User: What is the target here? I have its sequence and that of a starting nanobody.

Target: MAGRDSDTAIYKEDKTKAKEKSPSMYKILLLNDDFTPMEFVIEVLKIFFYMNQDEATRIMLKVHTEGVGVCGVYTSDIANTKVKQVVAFARKNQHPLRCVMEEN

Nanobody: ELQLVESGGGLVQAGGSLTVSCAASGRTFSIYKMGWSRQAPGKERELVALITRRGSTYYADTVKGRFTISRDNAKNTLYLQMNSLKPEDTAMYYCAALRDLRPYTYTKYWGQGTQVTVSG

Here is the predicted structure of the unmutated complex.
Amino acid sequence: MAGRDSDTAIYKEDKTKAKEKSPSMYKILLLNDDFTPMEFVIEVLKIFFYMNQDEATRIMLKVHTEGVGVCGVYTSDIANTKVKQVVAFARKNQHPLRCVMEEN
Amino acid sequence: ELQLVESGGGLVQAGGSLTVSCAASGRTFSIYKMGWSRQAPGKERELVALITRRGSTYYADTVKGRFTISRDNAKNTLYLQMNSLKPEDTAMYYCAALRDLRPYTYTKYWGQGTQVTVSG
């Protein structure tokens, strides 16, 4: 039984170091502006973030009233791709909608 | 019901300036957010500038610092002052008006456009 304390200490230290190496996650944010129609923000949330009508409306209202809404949390590559797709879609539809990502 | 007619387009040398105008009729101009978009041959229409009812503005990065959007609600007229023009600014320039409606819908009107051609 004498080796249990030594093994336990090593296990805890290894567990802590492994946790510190977890990949960073990024949240995607939509920012309010004075120009983009509310209906368009709802469509972006449905198309790119797979929200239903009720959830998309709730997040749109947060964007409108609080200035920012969280659309989801993803790995860096996925978040970057979604941000680019949202911005491209908005510009194609003549809207200045801002979409950004930040570390979670 | 809102009608938009652009004017003031023409040929201008690179580095020059031009103002395009958009006259609105049929409904009260002052209740609309207004904007300019442009379309070059073979390209998609792109947003240029926007202005709110109260005068807050947005500019695309490609024109920021060179273009100024303004509105005169008493004359029902929207303006785009274009300075330091480049050949890549050559396009048909369209006026647009937008108003959010209840519940979460909107109305948008477009003009027929005015041609701006930048040579050199």

Advisor: The target is ClpS from Pseudomonadota, the adapter that delivers substrates to the ATP-dependent Clp protease. Its site includes loop residues Asp34, Phe35, Pro37 and Gln94 to Pro96, plus helical residues such as Met38, Glu39, Met60 and Leu61. The nanobody meets the loops with its CDRs and framework, and CDR3 also reaches the helices. Numbering is sequential along each chain.

Each variant is compared with the template, meaning the best design so far. All structures and binding effects here are computed, and confirming them would take experiments.

User: What does Y106K do in CDR3?

Advisor: Predicted affinity falls sharply. The binder's Tyr106 lies against the target's Pro37 and Glu39, while the lysine variant has no reliable pose. Lysine could in principle pair with the glutamate, but a flat ring against proline appears to matter more.

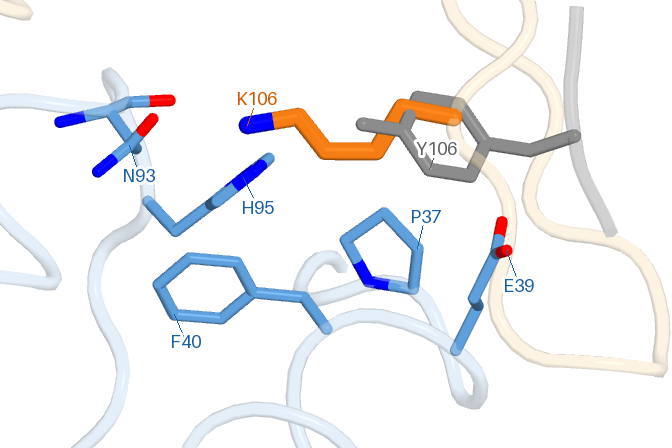
Y106K laid onto the template's pose, with the old side chain gray, the new one orange and target residues, including Pro37 and Glu39, blue. Throughout, dashed lines are the polar contacts of just the one model drawn; the text counts only contacts that most of the models share.

User: And T105N, next door?

Advisor: Computed binding goes down. The binder's Thr105 only grazes the target's Glu39, and the asparagine variant cannot be placed with confidence. Both side chains are polar, and so light a contact leaves the drop unexplained.

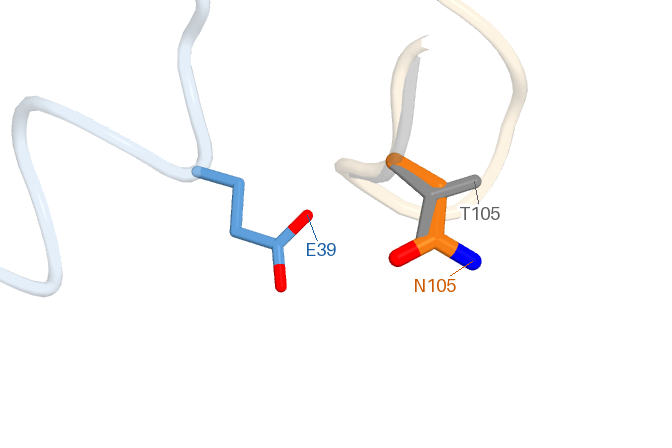
T105N beside the target's Glu39.

User: How does K108L fare, further along CDR3?

Advisor: It is less likely to bind, by the model. The binder's Lys108 brushes the target's Asn93, Gln94 and His95, and where leucine would sit is uncertain. This polar edge may suit a side chain that can donate hydrogen bonds.

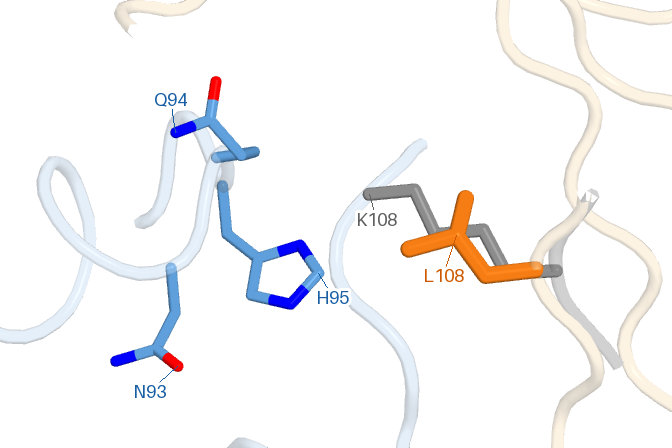
K108L laid onto the template's pose, near the target's Asn93, Gln94 and His95.

User: What about a hydrophobic residue at 106, with Y106V?

Advisor: Computed binding goes far down. No dependable pose emerges, and valine is probably too short to cover the target's Pro37 and Glu39 as tyrosine does. Together with the lysine result, this suggests a need for the broad ring.

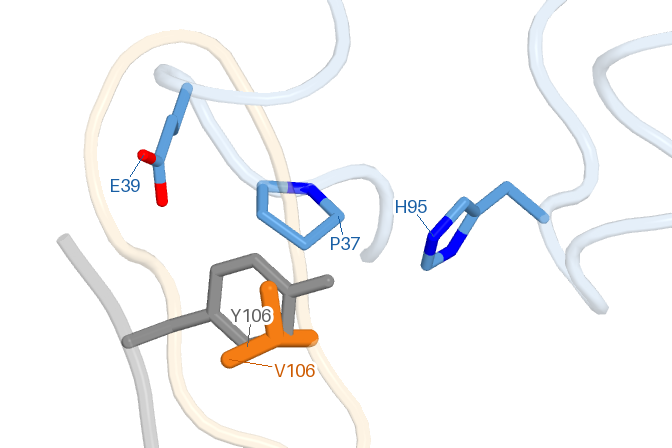
Y106V laid onto the template's pose, near the target's Pro37, Glu39 and His95.

User: What happens with K33S in CDR1?

Advisor: Predicted affinity falls steeply. The binder's Lys33 hydrogen-bonds to the backbone of the target's Asp34. The variant's placement is unresolved, but serine presumably cannot span the same distance, even though it can donate a hydrogen bond.

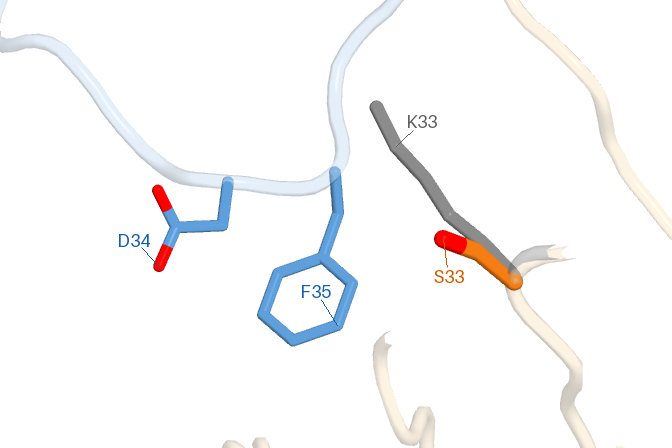
K33S laid onto the template's pose, by the target's Asp34 and Phe35.

User: And D100L in CDR3?

Advisor: The model makes it much less likely to bind. The binder's Asp100 hardly meets the target's Pro37 and Met38, and the leucine variant has no trustworthy pose. Those faint contacts do not explain so large a loss.

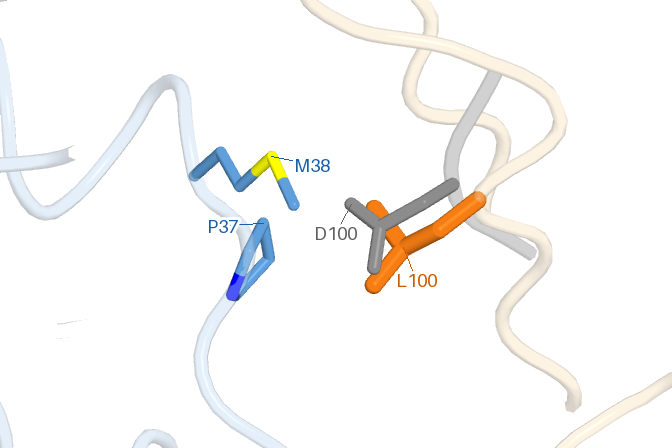
D100L laid onto the template's pose, by the target's Pro37 and Met38.

User: How does K33L compare with the template?

Advisor: Computed binding drops a long way. The complex is uncertain, but leucine's side chain cannot replace lysine's hydrogen bond to the target's Asp34. With serine also losing, position 33 seems to need both reach and a polar tip.

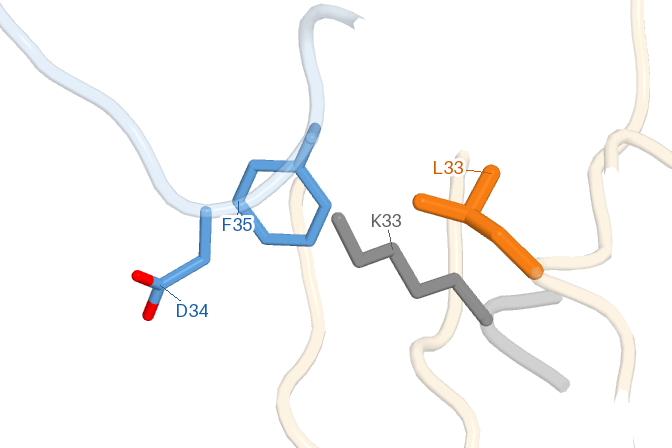
K33L with the target's Asp34 and Phe35.

User: What does L98V do in CDR3?

Advisor: Predicted affinity falls. The binder's Leu98 rests on the target's Pro37, and the variant has no settled pose. Valine is also hydrophobic but a carbon shorter, so it may leave a gap at the proline.

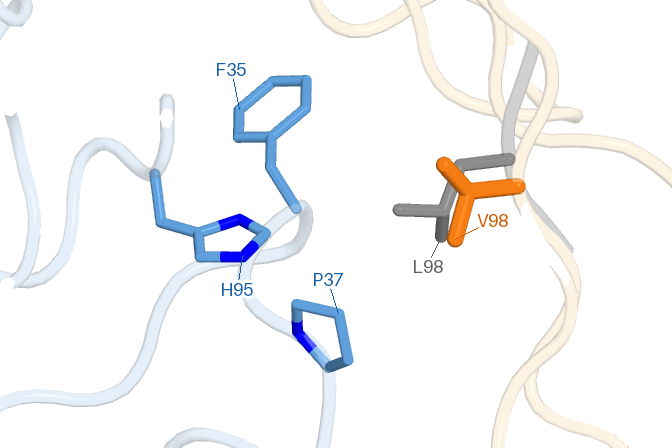
L98V with the target's Phe35, Pro37 and His95.

User: And Y104I, in the same loop?

Advisor: This variant is far less likely to bind, by the model. The binder's Tyr104 nestles against the target's Met38, Met60 and Leu61. Isoleucine's contacts cannot be assigned, but its branched shape may fit this hydrophobic patch less well than a ring, which methionines often favor.

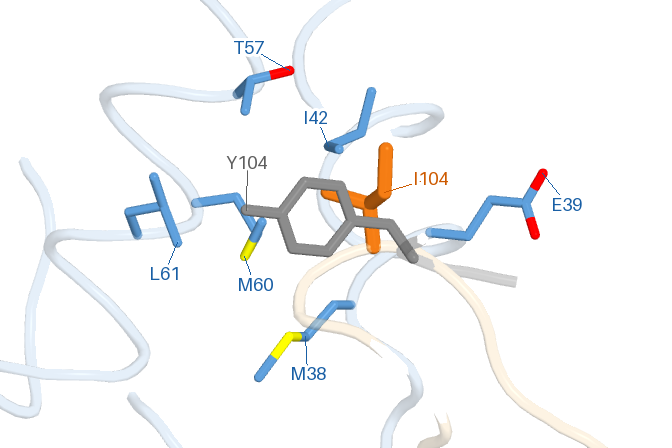
Y104I among target residues including Met38, Met60 and Leu61.

User: What about L50F in CDR2?

Advisor: Computed binding goes down. The binder's Leu50 fits against the target's Phe35 and Pro96, whereas the variant has no clear binding position. The larger ring may crowd that space.

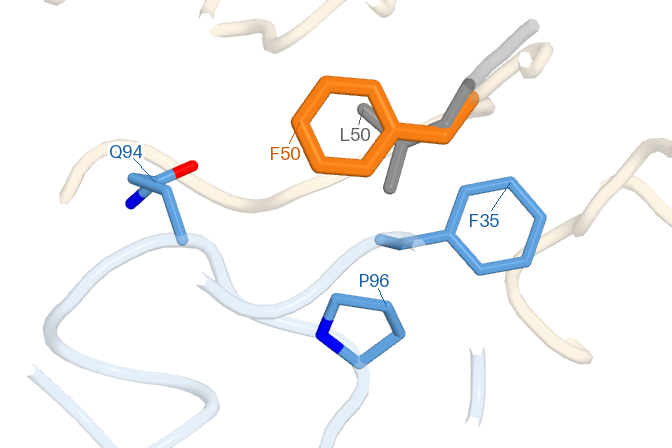
L50F with the target's Phe35, Gln94 and Pro96.

User: And Y58F, also in CDR2?

Advisor: There is a large fall in predicted affinity. The binder's Tyr58 also leans on the target's Phe35 and Pro96, and the pose becomes unreliable with phenylalanine. Only the hydroxyl is removed, and it has no modelled hydrogen bond to the target, so the contacts offer no explanation.

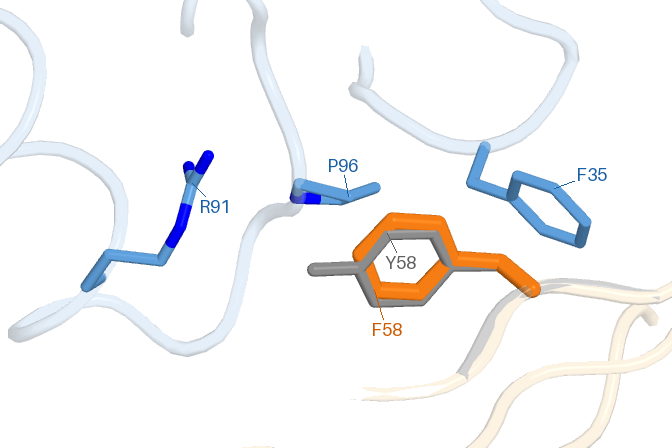
Y58F laid onto the template's pose, near the target's Phe35, Arg91 and Pro96.

User: What does T52S do in that loop?

Advisor: Predicted affinity rises, and this variant replaces the starting design as the template. The binder's Thr52 sits against the target's Asp34 and Phe35. Serine keeps only the Phe35 contact, while the binder's Ser56 gains a hydrogen bond to Asp34. Removing threonine's methyl group may let the loop settle so that the aspartate finds a polar partner.

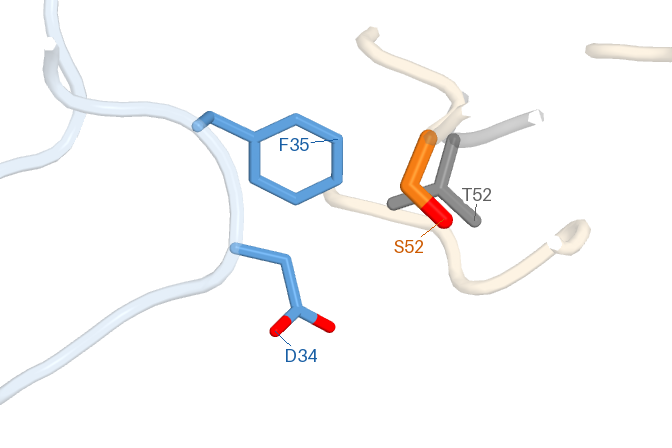
T52S with the target's Asp34 and Phe35.

User: On that template, how does D100S fare?

Advisor: Computed binding goes down sharply. The binder's Asp100 now rests against the target's Pro37, and the serine variant cannot be reliably placed. Since both a hydrophobic and a small polar replacement lose, the carboxylate may help shape CDR3, though the target contacts do not establish that.

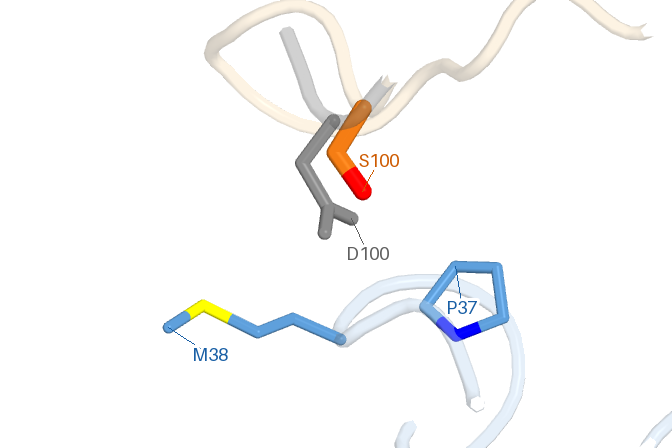
D100S with the target's Pro37 and Met38.

User: And L50I?

Advisor: By the model, it is much less likely to bind. Leucine's packing against the target's Phe35 and Pro96 gives way to an uncertain pose. Isoleucine is the same size but branches nearer the backbone, which suggests that shape matters here beyond hydrophobicity.

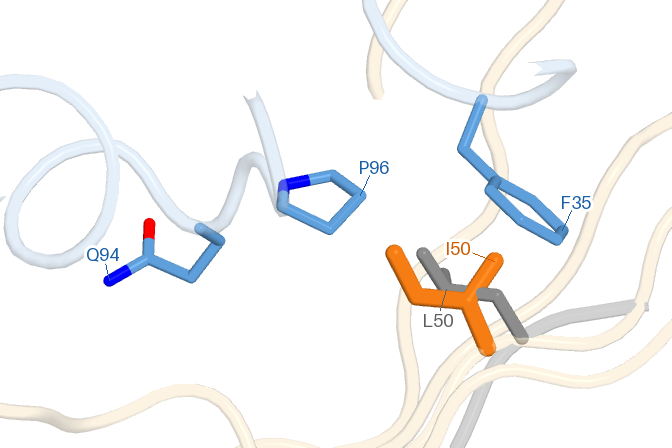
L50I with the target's Phe35, Gln94 and Pro96.

User: What happens with R102P in CDR3?

Advisor: Computed binding goes up, so the template now carries T52S/R102P. Neither arginine nor proline keeps steady contact with the target. Nearby, however, the binder's Tyr104 gains a backbone-to-backbone hydrogen bond with the target's Glu39, and the binder's Thr105 also bonds to that glutamate. Proline restricts the backbone and may hold the loop in a shape that allows these bonds.

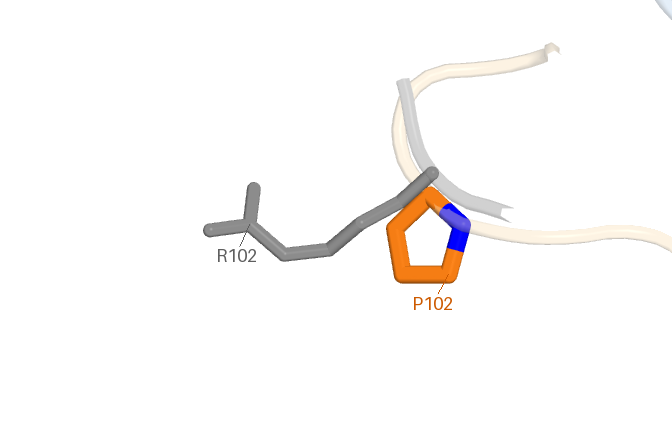
R102P, with no target residue close enough to be drawn.

User: What about Y104G?

Advisor: Predicted affinity falls. In this template, the binder's Tyr104 covers the target's Met38, Ile42, Thr57, Met60 and Leu61. Glycine keeps a backbone hydrogen bond to the target's Glu39 but gives up that packing, and the binder's Thr105 loses its bond to Glu39. As with isoleucine, the likely cost is the ring's fit to the helical patch.

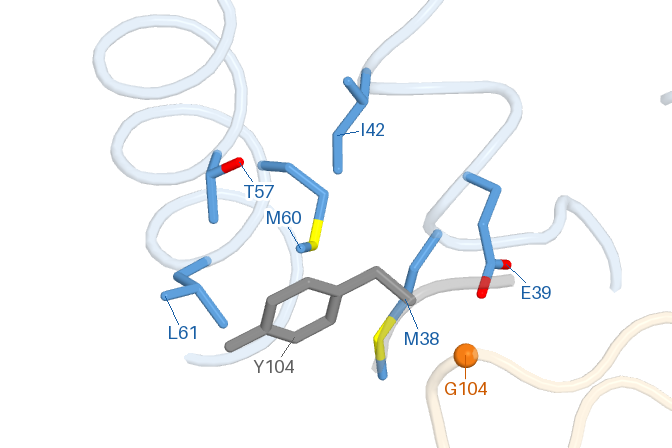
Y104G with the target's Met38, Glu39, Ile42, Thr57, Met60 and Leu61.

User: And L50G?

Advisor: The model rates it less likely to bind. Leucine contacts the target's Phe35 and Pro96, while glycine just skims Phe35. The binder's Lys33 gains packing against that ring, but its Tyr104 loses the backbone bond with the target's Glu39. Leucine seems to fit this space better than the larger, smaller or differently branched replacements.

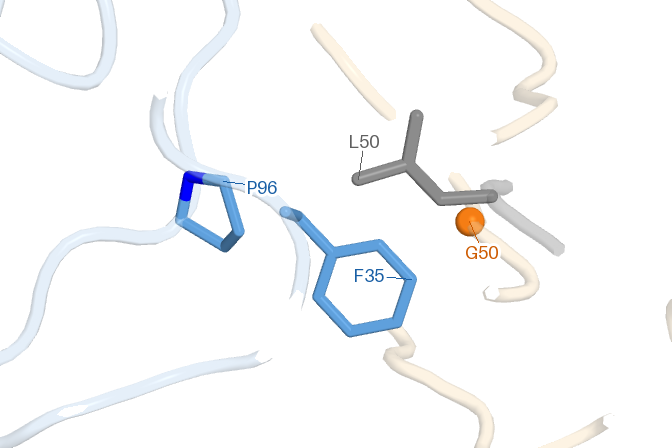
L50G with the target's Phe35 and Pro96.

User: How does K108R fare?

Advisor: It is more likely to bind, by the model, and the swap joins the template. Lysine makes only glancing contact with the target's Asn93 and Gln94, whereas arginine hydrogen-bonds to the backbone of Asn93. Arginine keeps the positive charge, and its longer reach probably allows a bond that lysine misses and leucine's side chain cannot form.

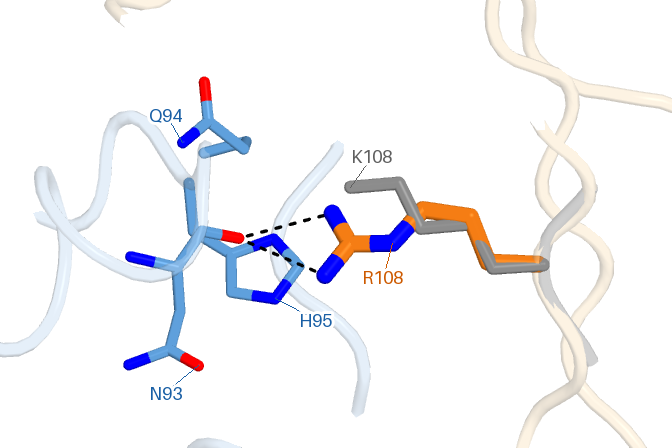
K108R with the previous binder laid onto the new pose, near the target's Asn93, Gln94 and His95.

User: Which design ranks highest overall?

Advisor: The T52S/R102P/K108R variant does, with predicted affinity far above that of the start and a confidently modelled interface.

Its sequence is: ELQLVESGGGLVQAGGSLTVSCAASGRTFSIYKMGWSRQAPGKERELVALISRRGSTYYADTVKGRFTISRDNAKNTLYLQMNSLKPEDTAMYYCAALRDLPPYTYTRYWGQGTQVTVSG

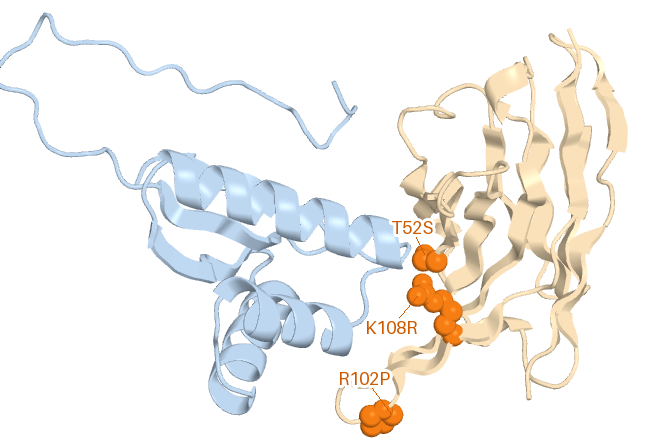
The whole final complex, with the target pale blue, the binder pale orange and the side chains that differ from the start as orange spheres.

User: So what does ClpS want from a binder?

Advisor: The predictions favor closely fitted hydrophobic contacts supported by hydrogen bonds. In CDR3, they favor tyrosine at 104 on the target's methionine-rich helical patch, tyrosine at 106 against Pro37 and Glu39, and leucine at 98 on Pro37. In CDR2, Leu50 and Tyr58 cover the target's Phe35 and Pro96. Framework residues Arg45, Leu47 and Trp110 surround the target's Gln94, although no swap tests them.

For polar contacts, the model prefers long donors, the binder's Lys33 and Arg108, reaching the target backbone at Asp34 and Asn93. It also prefers a small serine at 52 and a rigid proline at 102. Both appear to act through their neighbors, with Ser56 bonding to the target's Asp34, and Thr105 and the Tyr104 backbone bonding to its Glu39.

The predictions argue against removing the rings at binder positions 104 and 106, shortening Lys33 or Leu98, reshaping Leu50, or putting leucine at 108. They also favor keeping Asp100, Thr105 and the hydroxyl of Tyr58, where swaps cost more computed binding than the contacts alone would suggest.